Biochemist: The chemical problem here is a mostly greasy surface with awkward edges. The target, a DUF3231 family protein from Bacillaceae, offers helices lined with aromatic, methionine and small side chains, beside a loop rich in proline and glycine. A binder has to cover the oily part without stranding the polar groups around it.

Structural biologist: Both the structures and the binding effects we discuss are computed estimates, and only experiments could confirm them. Which sequences do we begin with?

Biochemist: The target chain is this one: MKRYNHNVELTSAEMANLWTQYINDSMSVCFLTHSVKVAKDKDMKEVLEFALRIAEDHIEKITHFFEQENIPIPKGFTVEEDVNLEAPALFTDTFMMVYMHVMTLLGLTGYAGAVATSTRADQIFYLCNVIRKRWSYIDELLM

Biochemist: The starting binder, a minibinder of 87 residues, is this: NEKEEKEEELKAAIDAVIGIAIKRIEKAYEFADKLKEWKEEKNGDGDDEEEIEEAVRKFLLLTGIRTILQALTMLYIIYYYFSYYYN

Modelled complex:
């Protein structure tokens, strides 16, 4: 039985994968925090809140990997610095759903590429779980 | 003047995408400095200097490509949205 072992150093590609995911998720937290506040449709607000929780969970998991490696945590986008919560809705509820759909598809492509460039088993396992969860997220939007 | 309001909204959205891309690049360089320091601490010697520089350069290349892809995707969504409403 092969044991997970984090004694192997992250490659540049694996580091770039984790950094990119962290930045994208921190951007998503910013977008979704505002979108939840300004969304008019109650069903859509619930979908946005679900997506927000997913992004926050991903940030926590990625932070864990950086902490394991004793690497400083990247400075991502933050609601405090990068969001004006008092700004009016910039987009219709329909556009917000289109944005979420396209960004989820782009994210899935990125995760697949990250699996293809990963050699560490814990990275591959984590990315496969993210892909499975993102698929469920797309299915929820279609509901 | 609804047309002028929509054009200003479009310009603001495009400016925001460009601003995000610039901020992502800045964050990538900031983290690249931390990555370099982290690799130097782990190796201890100066013998790996060129190897470390290549690893950092590869990180910047990979994250730069993804920053551009993200920006193009955001611009596509904005253009699609405003093209739909202007046509």
């Amino acid at each position: 039985m092969k044991r997970y072992n984090h004694n192997v150093e992250l490659t540049s590609a694996e580091m770039a994968n984790l950094w990119t995911q962290y930045i994208n998720d921190s951007m998503s937290v910013c977008f979704l925090t505002h979108s939840v506040k300004v969304a008019k449709d109650k069903d859509m607000k619930e979908v946005l809140e679900f997506a927000l929780r997913i992004a926050e969970d991903h940030i926590e998991k990625i932070t864990h990997f950086f902490e394991q490696e004793n690497i400083p945590i990247p400075k991502g986008f933050t609601v405090e610095e990068d969001v004006n919560l008092e700004a009016p809705a910039l987009f219709t509820d329909t556009f917000m759903m289109v944005y979420m759909h396209v960004m989820t598809l782009l994210g899935l492509t990125g995760y697949a590429g990250a699996v293809a460039t990963s050699t560490r088993a814990d990275q591959i396992f984590y990315l496969c779980n993210v892909i499975r969860k993102r698929w469920s997220y797309i299915d929820e939007l279609l509901m | 003047n609804e047309k002028e309001e929509k054009e200003e909204e479009l310009k603001a959205a495009i400016d925001a995408v460009i601003g995000i891309a610039i901020k992502r690049i800045e964050k990538a360089y900031e983290f690249a400095d931390k990555l370099k320091e982290w690799k130097e601490e782990k190796n201890g010697d100066g013998d790996d200097e060129e190897e470390i520089e290549e690893a950092v350069r590869k990180f910047l290349l990979l994250t730069g490509i993804r920053t551009i892809l993200q920006a193009l995707t955001m611009l596509y969504i904005i253009y699609y949205y405003f093209s739909y409403y202007y046509n």

Structural biologist: In its modelled complex, two binder helices do the work. On helix 1, F31 lies against the target's M15, W19, I71 and P74, while K23 pairs with D82. On helix 2, F59 covers M15, A16 and W19, and Y81 reaches F95 at the far end.

Biochemist: The first step is T63→V, in the middle of helix 2. T63 rests on the target's A16 and W19. Is the variant predicted to bind more tightly or more loosely than the working design?

Structural biologist: Neither; it is predicted to bind about as well, so T63 stays. V63 still rests on A16 and W19, although the binder's R66 loses its packing on N17. Threonine and valine are close in size, which probably explains why so little changes.

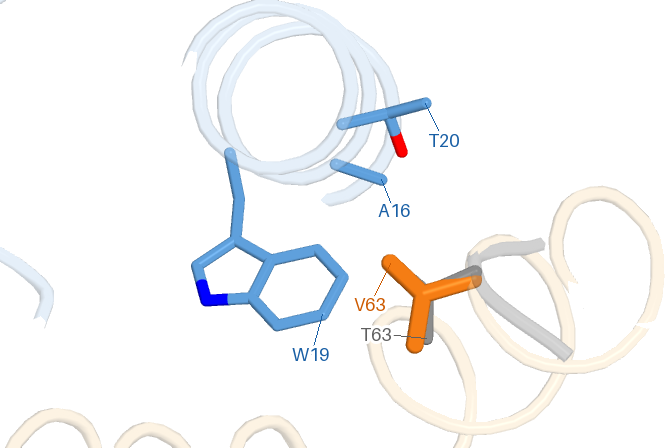
The T63→V change with the target's A16, W19 and T20, showing the old side chain in gray, the new one in orange and the target's residues in blue. Only one of the repeated predictions is pictured each time, with dashes for its possible hydrogen bonds; only those that persist from model to model count as bonds in the text.

Biochemist: Next is Y81→N, near the end of helix 2, where the tyrosine packs against the target's F95. Does the binder attach better with asparagine there?

Structural biologist: No, the prediction is about as before, and the working design keeps Y81. N81 still touches F95. The swap gives up an aromatic ring for a small polar group, so this edge of the interface seems not to depend heavily on the ring.

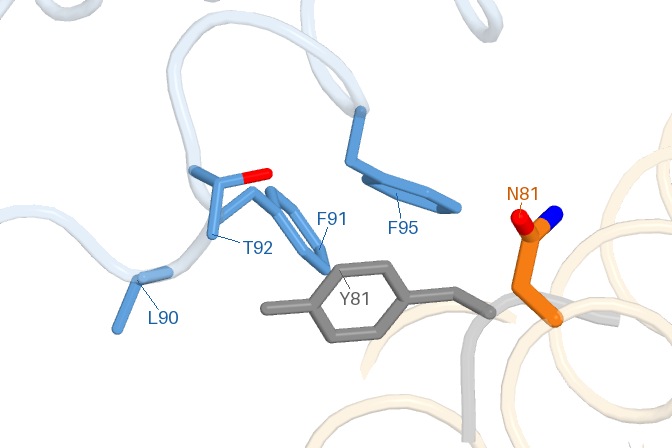
The Y81→N change, drawn with the target's L90, F91, T92 and F95.

Biochemist: The following step is R66→V on helix 2. R66 hydrogen-bonds to the target's N17 and packs on N17 and T20. Does losing the arginine weaken predicted binding?

Structural biologist: No, predicted binding looks unaffected, and R66 remains in the working design. V66 keeps its contact with T20 but gives up N17 entirely. The hydrogen bond therefore appears to contribute little overall, perhaps because valine suits the nonpolar surroundings well enough to compensate.

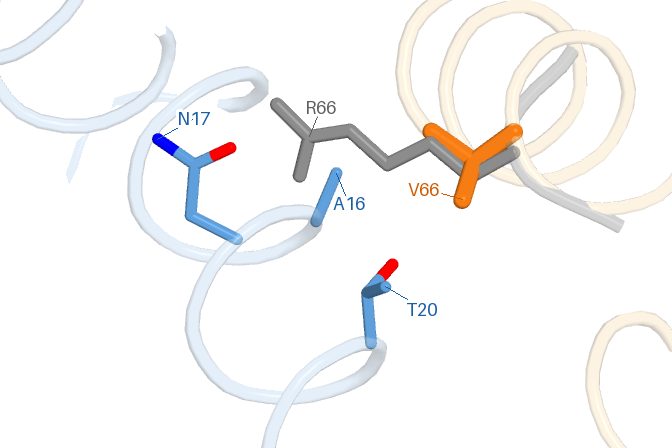
The R66→V change, drawn with the target's A16, N17 and T20.

Biochemist: Now T73→V, further along helix 2, where the threonine packs on the target's L106. With valine in place, would the complex be more or less stable?

Structural biologist: About equally stable, by prediction, so the change is not carried forward. V73 packs on L106 just as T73 does, while R66 loses both its hydrogen bond to N17 and its packing there. Swapping a hydroxyl for a methyl group barely alters the side chain's size, which fits the flat result.

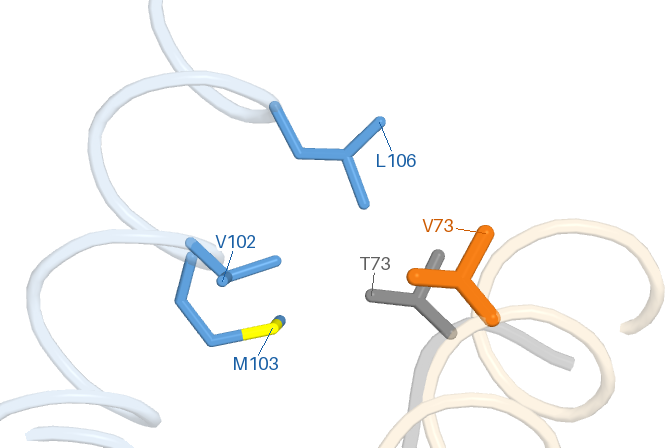
The T73→V change, drawn with the target's V102, M103 and L106.

Biochemist: The same position is then tried with a polar side chain, T73→N. The starting contact is again L106. Tighter or looser than the working design?

Structural biologist: Neither; the model expects similar binding, and T73 stays. N73 also keeps its contact with L106. Taken with the valine result, this suggests that position 73 tolerates either polarity when the side chain is of modest size.

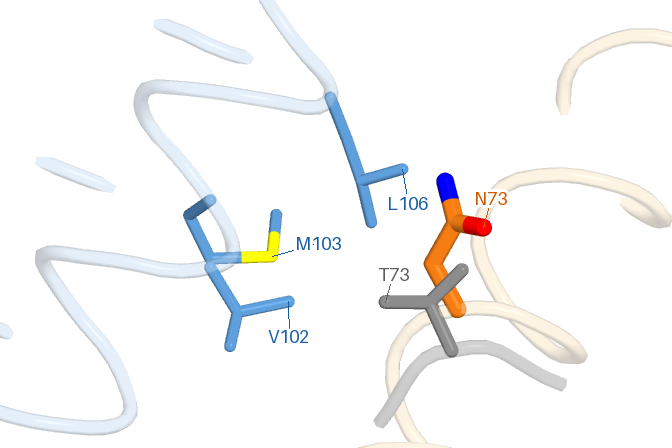
The T73→N change, drawn with the target's V102, M103 and L106.

Biochemist: Step six moves to helix 1 with K39→R. K39 only grazes the target's E9. Does arginine attach the binder better?

Structural biologist: No, about as before in the prediction, and K39 is kept. R39 comes near more of the target, namely E9, L10, T11, S12 and M15, but only lightly. R66 again loses its packing on N17. Both side chains are positively charged, so the character of this edge is largely preserved.

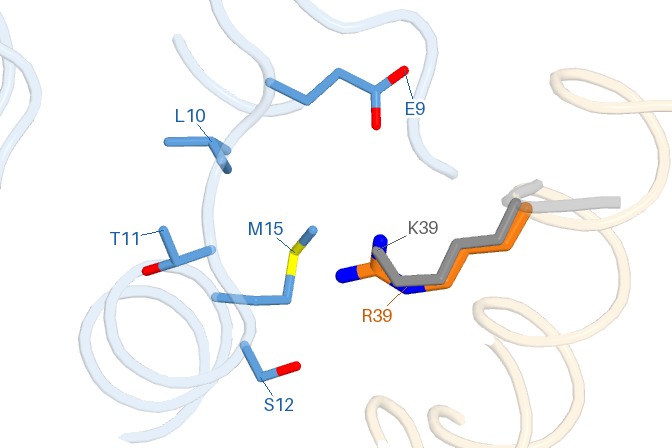
The K39→R change, drawn with the target's E9, L10, T11, S12 and M15.

Biochemist: Then comes K27→N on helix 1. The K27 side chain hydrogen-bonds to the backbone of the target's G76 and packs on G76 and F77. Does asparagine weaken binding?

Structural biologist: Yes, it is predicted to, plainly, so K27 stays. N27 has only slight contact with W19, I23, K75 and G76, and the hydrogen bond to G76 is gone. New contacts elsewhere, including I20 on F77 and a salt bridge from K23 to E81, don't make up for it. The likely reason is that asparagine is too short to replace lysine's reach and carries no charge.

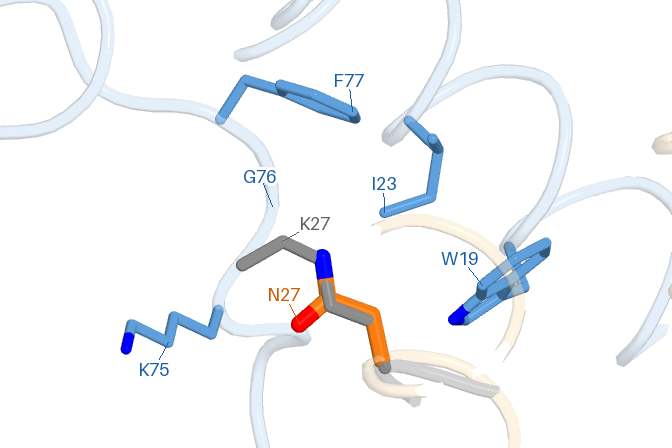
The K27→N change, drawn with the target's W19, I23, K75, G76 and F77.

Biochemist: On helix 2, the next change is A55→E. Here the binder's own backbone at A55 hydrogen-bonds to the target's S12. Would a glutamate make the complex more or less stable?

Structural biologist: About equally stable, the model suggests, and the working design keeps A55. The hydrogen bond to S12 survives. Since the backbone makes it, a new side chain need not disturb it, and the added negative charge shows no clear benefit or cost.

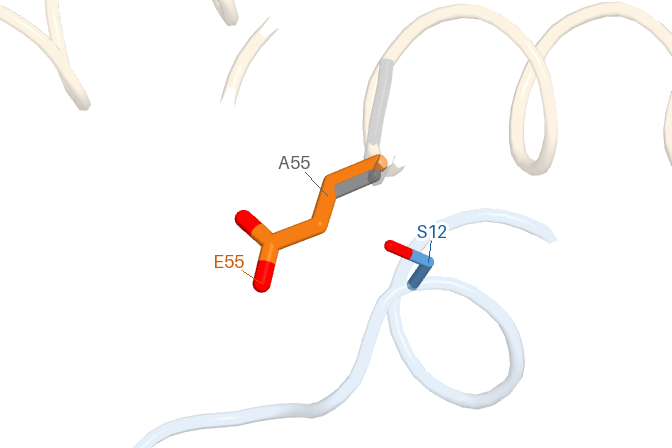
The A55→E change, drawn with the target's S12.

Biochemist: Position 27 comes up again, this time as K27→F. The lysine still has its hydrogen bond to the G76 backbone and its packing on G76 and F77. Is the phenylalanine variant predicted to bind more tightly or more loosely?

Structural biologist: Much more loosely, so the lysine is retained. F27 does pack on I23, G76 and F77, but the whole binder shifts on the target. R24 leaves I23, A28 leaves W19 and F31 leaves I71. Phenylalanine fills space but cannot replace lysine's charge or its hydrogen bond. Since asparagine lacks those too, they are probably what matters here.

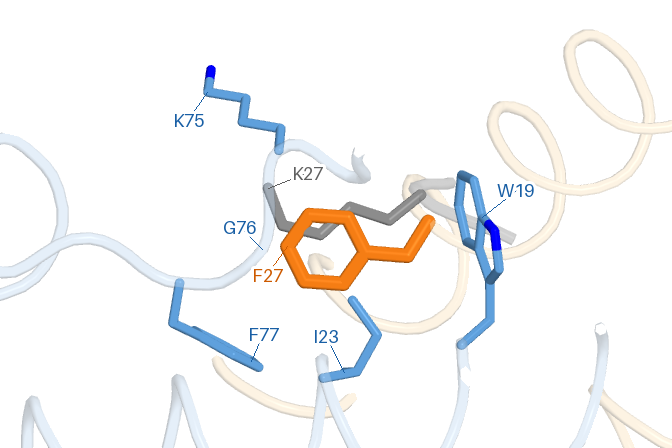
The K27→F change, drawn with the target's W19, I23, K75, G76 and F77.

Biochemist: R24→Q follows, also on helix 1. R24 packs on the target's I23, M27 and F77 and hydrogen-bonds to N24. Does the binder attach better as glutamine?

Structural biologist: No, about as before by prediction, and R24 stays. Q24 keeps I23 and F77 but loses M27 and the hydrogen bond. Meanwhile the binder's Q70 picks up a hydrogen bond to the same N24, which may offset the loss.

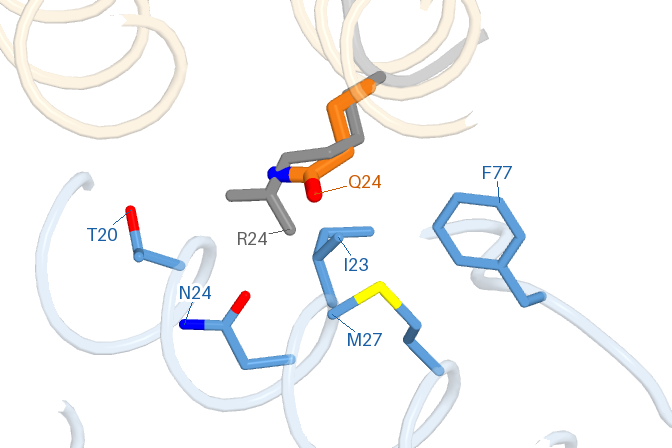
The R24→Q change, drawn with the target's T20, I23, N24, M27 and F77.

Biochemist: Back on helix 2, the change is F59→I. F59 packs on the target's M15, A16 and W19. Does isoleucine weaken binding?

Structural biologist: Yes, the predicted loss is plain, and F59 is kept. I59 still meets A16 and W19 but no longer M15. F31 also loses M15 and I71, and the backbone bond from A55 to S12 disappears. Isoleucine is smaller and has no aromatic ring, so it probably covers this greasy patch less fully.

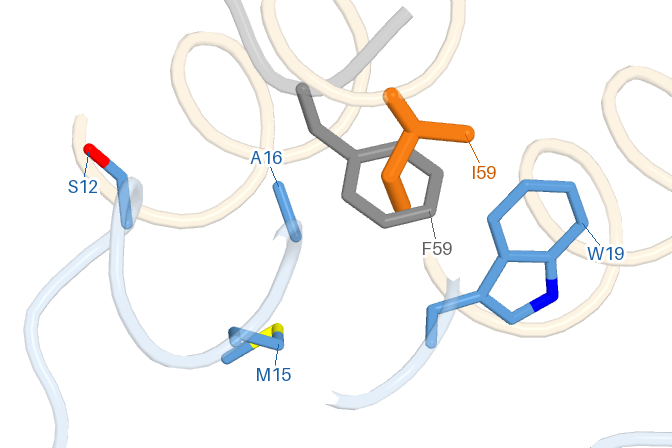
The F59→I change, drawn with the target's S12, M15, A16 and W19.

Biochemist: Next is F31→R on helix 1. The phenylalanine sits against M15, W19, I71 and P74 of the target. Would the complex be more or less stable with arginine?

Structural biologist: Far less stable, according to the prediction, so F31 stays. The model cannot settle on a trustworthy placement for this variant, so there are no new contacts to interpret. A charged side chain is costly to bury among nonpolar residues, which is the likely trouble.

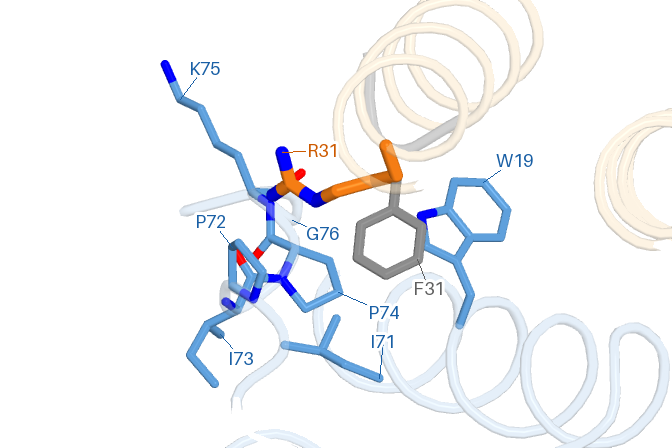
The F31→R change, with the variant laid onto the earlier design's pose and the target's W19, I71, P72, I73, P74, K75 and G76 drawn.

Biochemist: The next step is K23→R, also on helix 1. K23 packs on the target's F77 and forms a salt bridge with D82. Tighter or looser?

Structural biologist: Neither; predicted binding is about the same, and K23 remains. R23 keeps both the packing and the salt bridge, while R66 loses N17. Both residues carry the positive charge that D82 can pair with, so an even result makes sense.

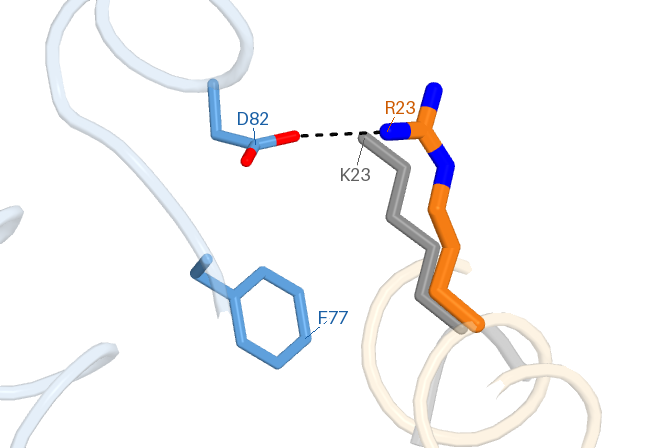
The K23→R change, drawn with the target's F77 and D82.

Biochemist: At the far end of helix 1 we have K42→N. K42 packs on the target's E9. Does the binder attach better after this change?

Structural biologist: No, it is predicted to attach about as before, and the working design keeps K42. N42 has no lasting contact with the target. Losing a positive charge near E9 might have mattered, but this contact seems too peripheral to count for much.

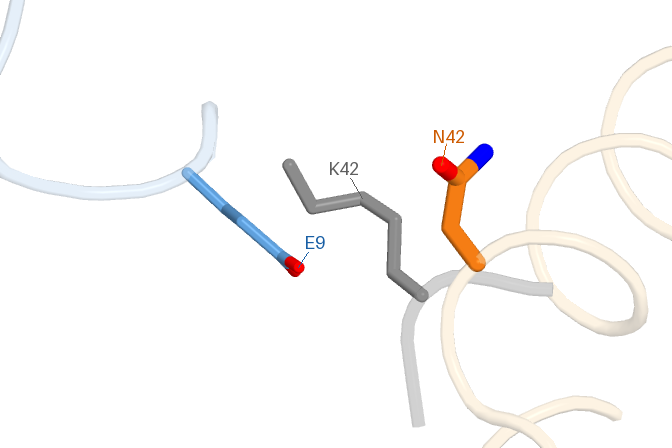
The K42→N change, drawn with the target's E9.

Biochemist: Now Q70→H on helix 2. Q70 makes only light contact with the target's N24, M27, M103 and L106. Does histidine weaken binding?

Structural biologist: No, it is predicted to strengthen it, plainly, so H70 joins the working design. H70 packs properly on M27 and M103, even though R66 loses its hydrogen bond and packing at N17. The aromatic ring probably suits the two methionines better than glutamine's polar chain does.

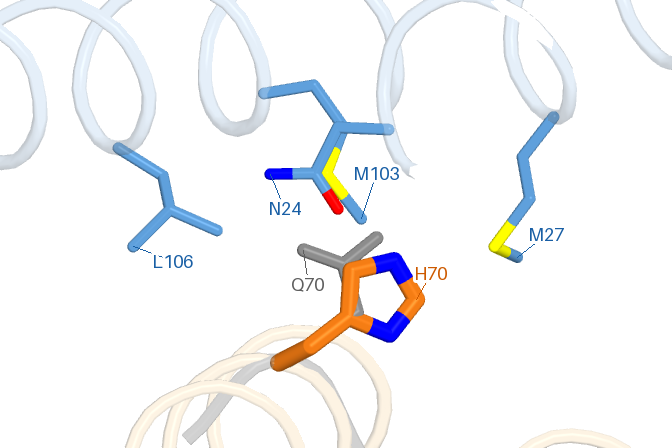
The Q70→H change, drawn with the target's N24, M27, M103 and L106.

Biochemist: With H70 in place, the change is I77→L on helix 2. I77 packs on the target's F95, Y99 and V102. Would the complex be more or less stable?

Structural biologist: More stable, and plainly so in the prediction; L77 is carried forward. Yet L77 itself packs only on F95, so its own contacts don't explain the gain. Leucine has the same size and greasiness as isoleucine but a different shape, and that may let the helix settle differently.

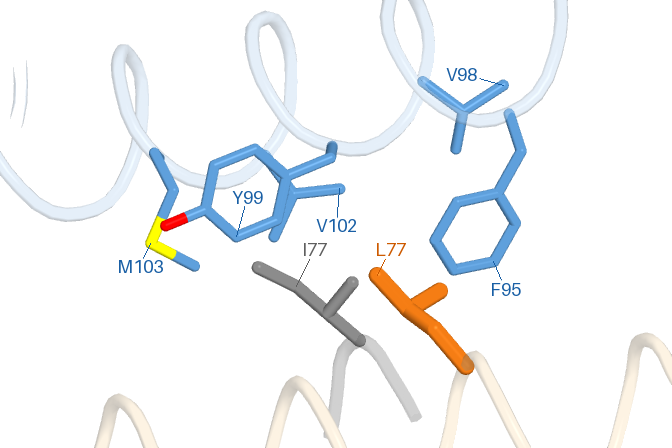
The I77→L change, drawn with the target's F95, V98, Y99, V102 and M103.

Biochemist: That is the last step, so the best design overall carries Q70→H/I77→L. Its sequence is: NEKEEKEEELKAAIDAVIGIAIKRIEKAYEFADKLKEWKEEKNGDGDDEEEIEEAVRKFLLLTGIRTILHALTMLYLIYYYFSYYYN

Structural biologist: It is predicted to bind better than the starting design, with a confident modelled interface. H70 now packs on the target's M27, Y99 and M103 and hydrogen-bonds to Y99. K27 keeps its bond to the G76 backbone and also pairs with D82.

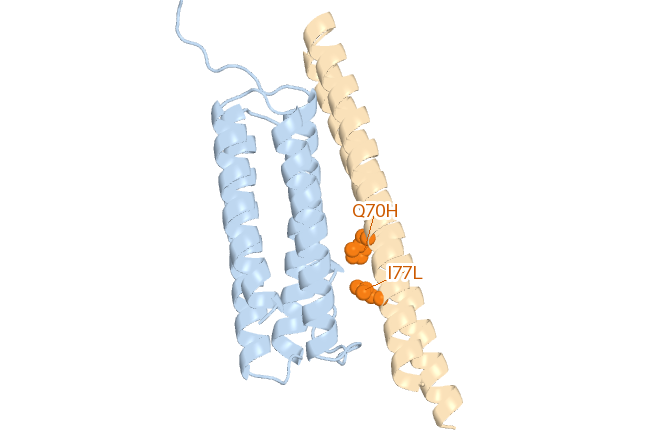
The whole final complex, with the target in pale blue, the binder in pale orange and the side chains that differ from the start as orange spheres.

Biochemist: What, then, does this target want from a binder?

Structural biologist: The predictions favor large aromatic side chains at the greasy center. F31 should cover W19 and the proline-rich loop, and F59 should cover A16 and W19. Arginine at 31 is strongly disfavored, and isoleucine at 59 is plainly worse.

Biochemist: And around that center?

Structural biologist: Keep lysine at 27, where it can reach the G76 backbone; neither a short polar residue nor an aromatic one replaces it. Position 23 accepts lysine or arginine, both of which pair with D82. On helix 2, histidine is favored over glutamine at 70, beside the methionines, and leucine over isoleucine at 77, near F95. The leucine was tried only with H70 present, and the reason for its benefit remains unclear.

Biochemist: Where is there freedom?

Structural biologist: Positions 24, 39, 42, 55, 63, 66, 73 and 81 each tolerate the changes tried, so they look like places to adjust other properties, one at a time. What to avoid is burying a charge against W19 and the loop, shrinking the central aromatics, or giving up the lysine at G76 for extra greasy contact.